Questions and answers on a minibinder for RpoE

The target is the RNA polymerase sigma factor RpoE from Petrotogaceae.

Target sequence: MNDEKFIEALKNKDQKAFKILYDEYAPKIYGILKNYVRPNEIEDALQEVFLRIIRGINNFEGRSKLSTWIYRIAVNVGKNYSRSYSKEVEKPMDLDSDEPENFSVQPISETNVKKEAFNDINYQIILNIMEQLDKDERLLIKLRDIDGLSYNEIAEITDLPLGTVKSKLHYARKKLKKLIEEANLI

Starting minibinder, 66 residues, the first template: DDDDEDEEFVDEMMFRMLQAVASGDKSKFKELLTKLLEKVEKNGLTSPKVKKKIEIAKILYHVFFG

Backbone model:
Amino acid sequence: MNDEKFIEALKNKDQKAFKILYDEYAPKIYGILKNYVRPNEIEDALQEVFLRIIRGINNFEGRSKLSTWIYRIAVNVGKNYSRSYSKEVEKPMDLDSDEPENFSVQPISETNVKKEAFNDINYQIILNIMEQLDKDERLLIKLRDIDGLSYNEIAEITDLPLGTVKSKLHYARKKLKKLIEEANLI
Amino acid sequence: DDDDEDEEFVDEMMFRMLQAVASGDKSKFKELLTKLLEKVEKNGLTSPKVKKKIEIAKILYHVFFG
């Protein structure tokens, strides 16, 4: 659909346009919210994002892409939920982990890793390493390294100066590199 | 038509990409990632497990070679 016509339909509260928006963006918004929001609250946060889109679309001026504007809303909603989540969950350690009995601080020493066993073990180790990043670091990695957004788009989404985006991403990548090397995956 | 072959392909690509990280071979890593993404698109591999592995591969690329 032409972006201009699509945005106009959204402003007019066209149900078909919102169905299309939901189908396209709900998975992307979910991916952002996972960095901030408890699993049992993600559906509520997703609804809040779409309510804010509905309420705010008439003020959307097209100075940025629609996707950038939507992502900004998703990040703001996620951060609001994260403040509540952080206040409730002040545990020094996550005891309810899907990881093996050896909690991920200890790398698994592999001299003869089979592809099947390698994949299961390394997948879990890398996911745990990602959880050691703070939520903003994980968001920047997702937006830049997974989703391929420009630094300018990320600065707009996160409301951070461009230099801050670059420096935070640099430190996040260095931290990941160190942790991955310490886990003996390489 | 069950996709054991597709899962084996994805796991083989992931394994070889980690080997490329260990050897510092950026061009080999990119070649492997390109092949993985092409197979995923061609065969419509949309499972959550495959999506997460692709995300990991992209992270590894930028962490070690970006």

Every structure and every verdict below is computed; they reflect predicted interface quality, and no experiment stands behind them.

1. Q: The first mutant carries L18->V + I59->V. In the template, L18 on binder helix 1 only grazes the target's I186, while I59 on helix 3 packs against the target's M130, I141 and I146. Both mutations keep the side chain greasy but make it smaller. What happens?
A: The mutant outperforms the template in silico and becomes the new template. V18 now packs on the target's F118, a contact L18 did not have. V59 keeps I141 and I146 but lets go of M130. The new F118 contact may be what helps, but the two mutations came together, so neither can be given the credit.

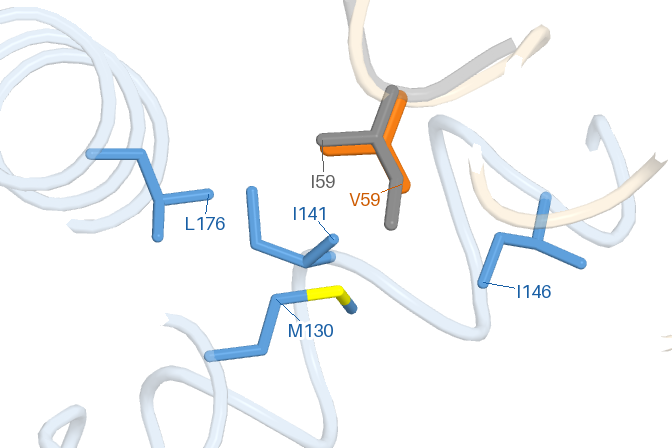
Close-up of I59->V, with the old binder side chain in gray, the new one in orange and the target's M130, I141, I146 and L176 in blue. The close-ups each come from a single predicted structure, whose polar contacts are dashed; the text goes by what most predictions agree on, which may be fewer bonds.

2. Q: Next comes a single mutation, A22->K, near the end of helix 1. The small A22 makes only a marginal contact with the target's I186. Does a long, charged side chain belong here?
A: By the score, this mutant is superior, and K22 is carried forward. The lysine packs on I186, and elsewhere the binder's M14 gains a contact with the target's F118. A likely reason is reach: the long hydrocarbon part of lysine can cover a greasy neighbor that alanine is too short to cover.

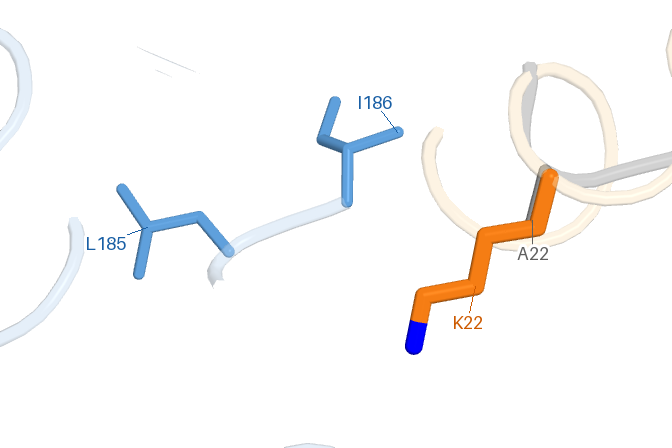
Close-up of A22->K beside the target's L185 and I186.

3. Q: Now D11->N + V18->L, both on helix 1. D11 hydrogen-bonds to the target's Y123 but also sits close to the target's D120, which has the same negative charge. V18 packs on the target's F118. Does removing the charge, while restoring the original leucine, change the verdict?
A: The pair is predicted to be neutral, so the template stays. N11 makes a backbone hydrogen bond to the target's N119, and L18 touches F118, N122 and I186 only lightly. The binder's K49 also loses its salt bridge with D120. Gains and losses may simply offset each other; the contacts do not settle it.

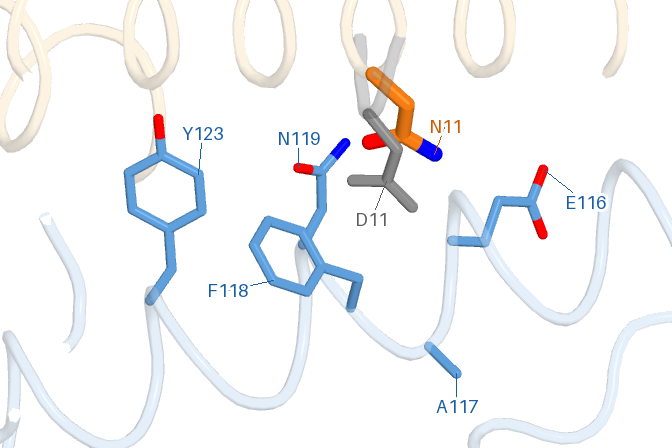
Close-up of D11->N near the target's E116, A117, F118, N119 and Y123.

4. Q: Two positions on helix 3 change: K53->L + V63->W. K53 forms a salt bridge with the target's D120 and packs on its Y123. V63 packs on the target's R173, L176 and K177. Can this face of the binder take a greasy residue in place of a charge, plus a much larger aromatic?
A: This mutant badly underperforms the template in silico and is dropped. The model no longer places the two chains together with any certainty, so the new contacts cannot be read. L53 cannot keep the salt bridge, and W63 may be too bulky, but the trial does not separate the two.

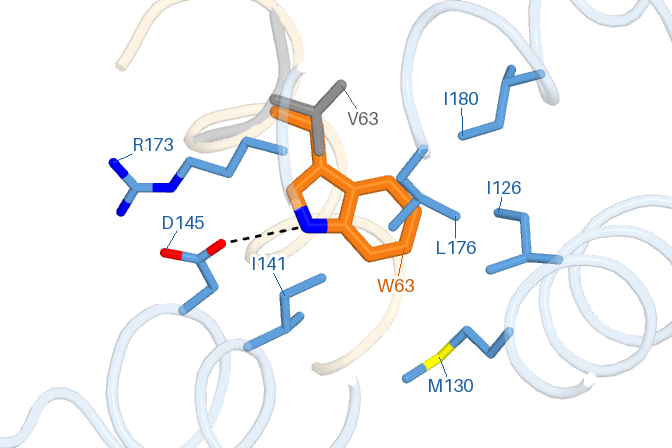
Close-up of V63->W near the target's I126, M130, I141, D145, R173, L176 and I180.

5. Q: E7->R reverses a charge near the start of helix 1. E7 has no steady contact with the target. Does the reversal matter?
A: It is predicted to be neutral, and the template is unchanged. R7 finds no steady partner either, which fits the flat result. The hydrogen bond from the binder's D11 to the target's Y123 disappears in this model, yet the score hardly responds.

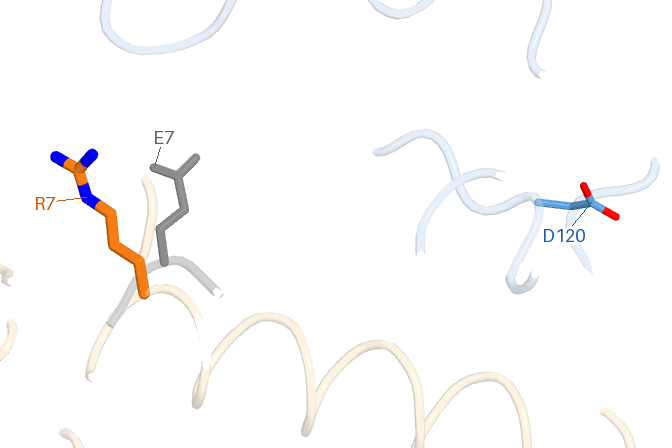
Close-up of E7->R near the target's D120.

6. Q: F15->Y, on helix 1, adds a hydroxyl group to an aromatic ring. In the template, F15 packs on the target's V113, K114 and A117. Does the added polarity help or hurt?
A: Neither, by the score: the mutant is level with the template, which stays in place. Y15 packs on the target's K115 instead. The aromatic ring is kept, and that may be why the change is tolerated.

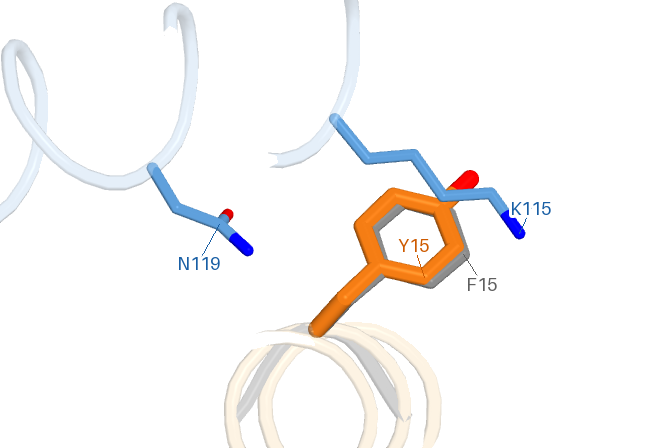
Close-up of F15->Y near the target's K115 and N119, with the old binder laid onto the new pose.

7. Q: V21->I + K49->T pairs a helix 1 mutation with one on helix 3. V21 packs on the target's I186, and K49 holds a salt bridge with the target's D120. What does the interface lose if that bridge goes?
A: Very little, it seems, since the pair is predicted to be neutral and the template remains. I21 still packs on I186. T49 merely brushes the target's Y123, while the neighboring K52 begins to pack on that tyrosine. D11 and M14 lose their contacts with it. K49's bridge looks dispensable here, unless V21->I is quietly compensating.

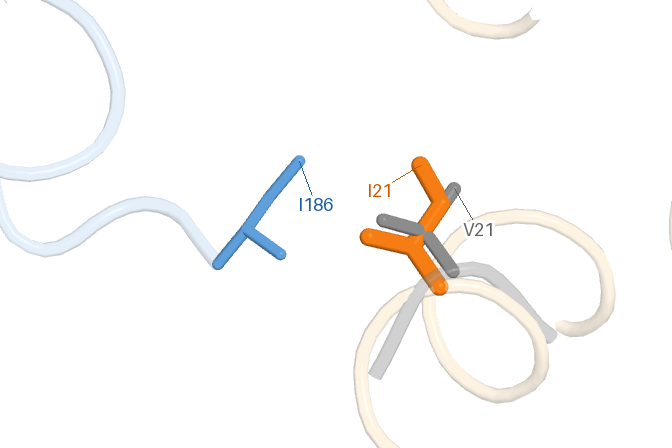
Close-up of V21->I beside the target's I186.

8. Q: Three mutations arrive together: D11->G + F15->R + E55->Q. D11 hydrogen-bonds to the target's Y123 and lies near its D120. F15 packs on the target's V113, K114 and A117. E55, on helix 3, packs on the target's I146. Is the trio an improvement?
A: No; it is inferior by the score, and the template stays. G11 has no steady contact, and R15 only skims the target's N119 and Y123. Q55 still packs on I146, while M14 lets go of F118. Lost packing at position 15 is a plausible cause, though the trio cannot be untangled.

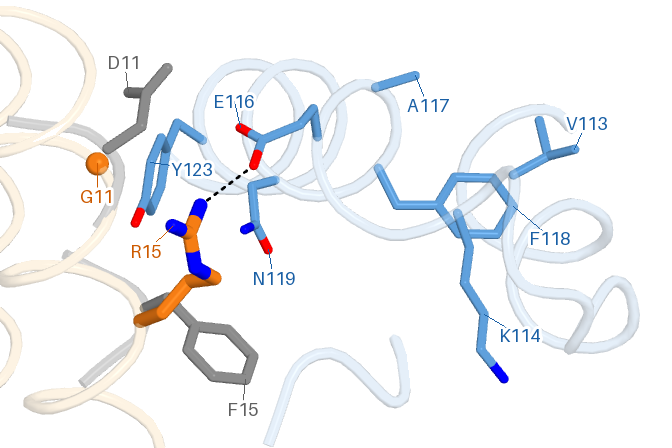
Close-up of F15->R and D11->G near the target's V113, K114, E116, A117, F118, N119 and Y123.

9. Q: K58->E swaps a positive charge for a negative one on helix 3. K58 packs on the target's I146. How does the swap fare?
A: It is predicted to be deleterious, and K58 stays. E58 has only weak contact with the target's D145 and I146. The probable trouble is charge: glutamate is now set beside an aspartate that also carries a negative charge. No other mutation is present to share the blame.

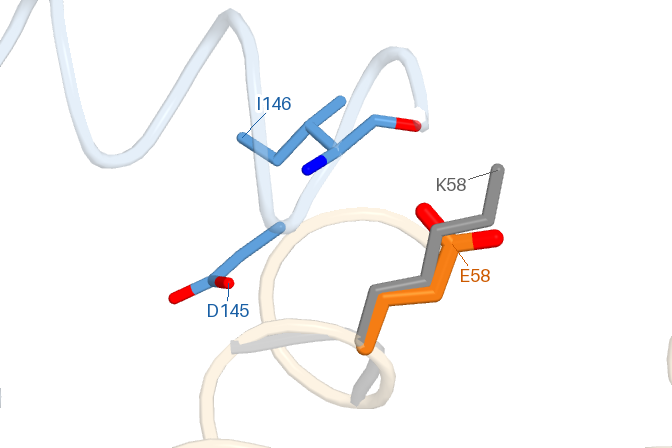
Close-up of K58->E near the target's D145 and I146.

10. Q: D11->N returns, now with F64->Y at the far end of helix 3. D11 has its hydrogen bond to the target's Y123 and its like-charged neighbor D120. F64 packs on the target's K177, I180, E181 and I186. Does the new partner alter the verdict?
A: The mutant matches the template in silico, and nothing is carried forward. N11 packs on the target's N119 and hydrogen-bonds to it through its backbone. Y64 keeps K177 and I186 but not I180 or E181. The binder's E12 gains a salt bridge with the target's K115, while M14 loses F118 and F15 loses A117. A mixed balance of contacts fits a flat result.

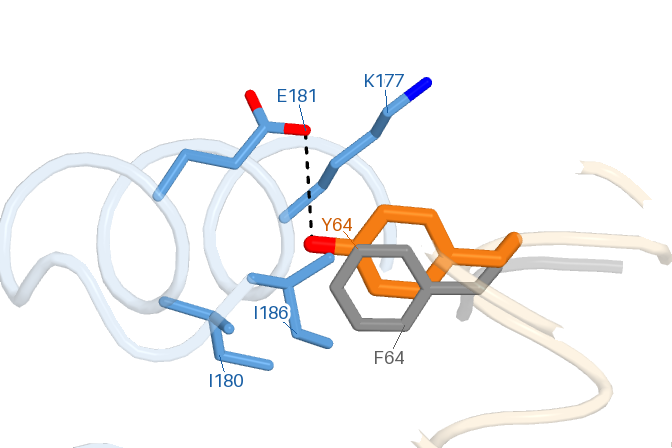
Close-up of F64->Y near the target's K177, I180, E181 and I186.

11. Q: Another trio: L36->M + E55->D + L60->F. L36, on helix 2, has no steady target contact. E55 packs on the target's I146. L60, on helix 3, makes slight contact with the target's I180 and I186. What do these three do together?
A: The trio is predicted to be beneficial, and it becomes the new template. M36 still touches nothing steadily, and D55 still packs on I146. F60, however, packs on the target's I126, I180 and I186, though the binder's F64 gives up E181. The larger aromatic at position 60 is the likeliest contributor, since it shows the clearest gain, but it was not tested alone.

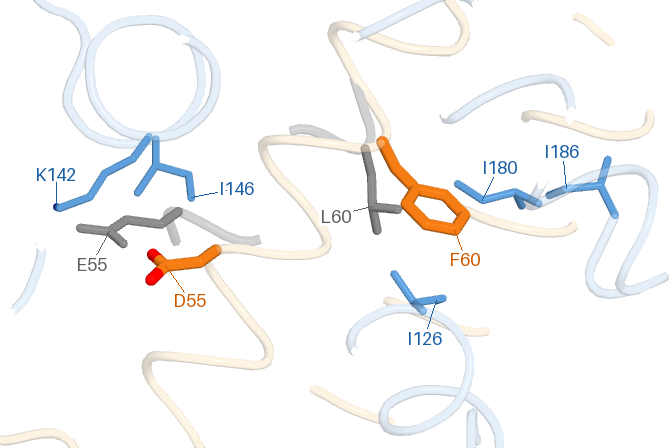
Close-up of L60->F and E55->D near the target's I126, K142, I146, I180 and I186.

12. Q: M14->A + F15->L trims two neighbors on helix 1. M14 packs on the target's F118 and Y123, and F15 now packs on the target's E116 and A117. Can smaller side chains do the same work?
A: The mutant is inferior by the score, so the template holds. A14 keeps only a faint touch on Y123, and L15 has no steady contact. D11 also loses its hydrogen bonds with F118 and Y123. Lost packing is the natural explanation, shared between two mutations.

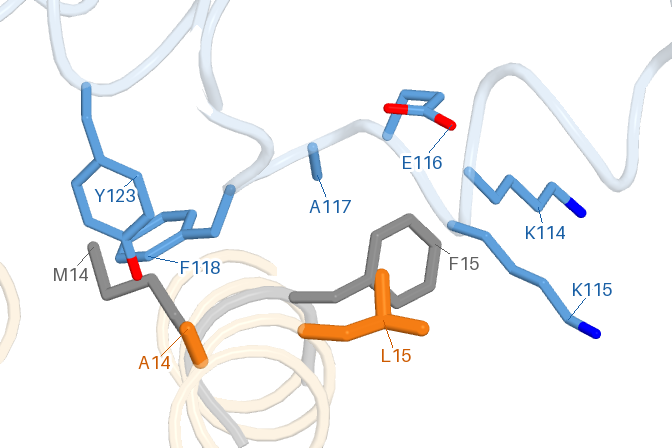
Close-up of F15->L and M14->A near the target's K114, K115, E116, A117, F118 and Y123.

13. Q: K53->Y is made alone. K53 has its salt bridge with the target's D120 and packs on the target's Y123. Can an aromatic ring replace the lysine?
A: The prediction is strongly deleterious, and K53 remains. Yet Y53 packs well, on both F118 and Y123 of the target, so packing is not what is missing. The lost positive charge opposite D120 is the likely reason. D11 also loses its backbone hydrogen bond with F118.

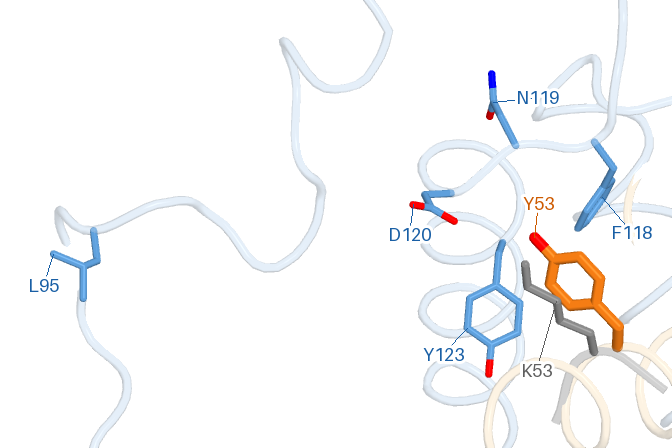
Close-up of K53->Y near the target's L95, F118, N119, D120 and Y123.

14. Q: M14->Q + F15->L + I56->A changes two helix 1 residues and one on helix 3. M14 packs on the target's F118 and Y123, F15 on its E116 and A117, and I56 on its Y123, I126 and L127. How much can be given up?
A: Not this much: the mutant falls far below the template in silico and is discarded. Q14 and L15 have no steady contact, A56 keeps Y123 and I126 but loses L127, and the whole pose shifts. Less greasy packing is a fair inference, with no way to divide the cost among the three.

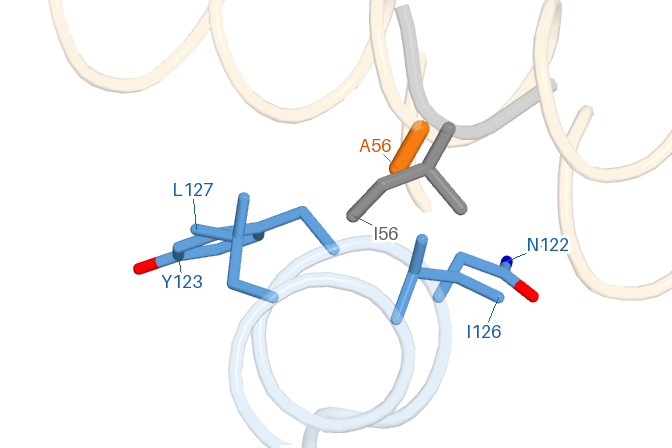
Close-up of I56->A near the target's N122, Y123, I126 and L127.

15. Q: V21->A + K52->A + K53->Q. V21 packs on the target's I186, K52 has no steady contact, and K53 pairs with the target's D120 and packs on its Y123. Is a neutral, polar glutamine enough at position 53?
A: The trio is predicted to be highly deleterious, and the template stands. A21 only grazes I186, A52 packs on Y123, and Q53 contacts nothing steadily. Glutamine has no charge to offer D120, which agrees with the tyrosine result, but the other two mutations may add to the damage.

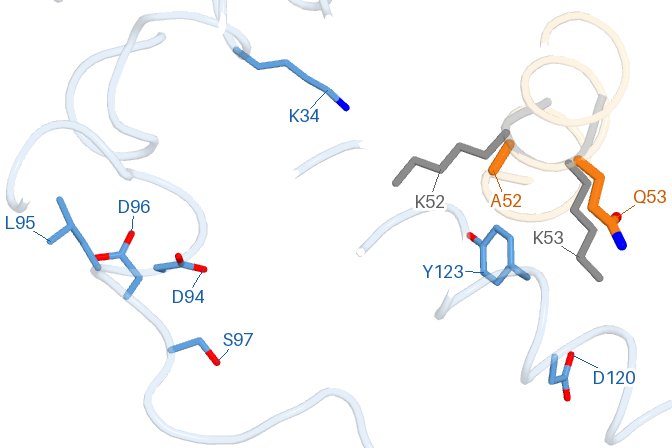
Close-up of K52->A and K53->Q near the target's K34, D94, L95, D96, S97, D120 and Y123.

The best design overall is the template set by L36->M + E55->D + L60->F, which also carries V18, K22 and V59. By the score it is far superior to the starting binder.

Final design: DDDDEDEEFVDEMMFRMVQAVKSGDKSKFKELLTKMLEKVEKNGLTSPKVKKKIDIAKVFYHVFFG

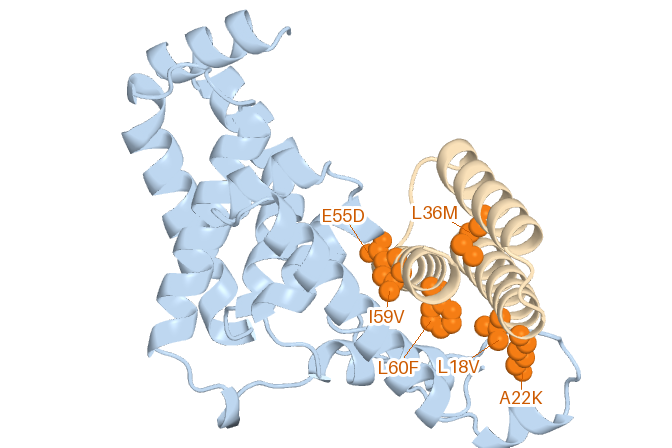
The whole final complex, with the target in pale blue, the binder in pale orange and the side chains that differ from the start as orange spheres.

Q: What does this target want from a binder?
A: The predictions favor a binder that presents helices 1 and 3. Position 53 calls most clearly for a positive charge facing the target's D120: tyrosine alone fails badly there, and leucine and glutamine fail in company. The bridge from K49 to the same aspartate seems far less important. Position 58 also favors lysine, and a negative charge near the target's D145 is best avoided.

Around the target's F118 and Y123, the predictions favor a greasy residue at 14 and an aromatic at 15, where tyrosine does as well as phenylalanine. The evidence against smaller or polar substitutes comes only from combined mutations. Near I186, lysine at 22 is supported by a mutation tested alone, and phenylalanine at 60 looks promising but was tested only in a trio. I56 and V63 are best left as they are, with the same caution, because their replacements failed only alongside others. Position 11 tolerates asparagine, and position 7 seems free to vary.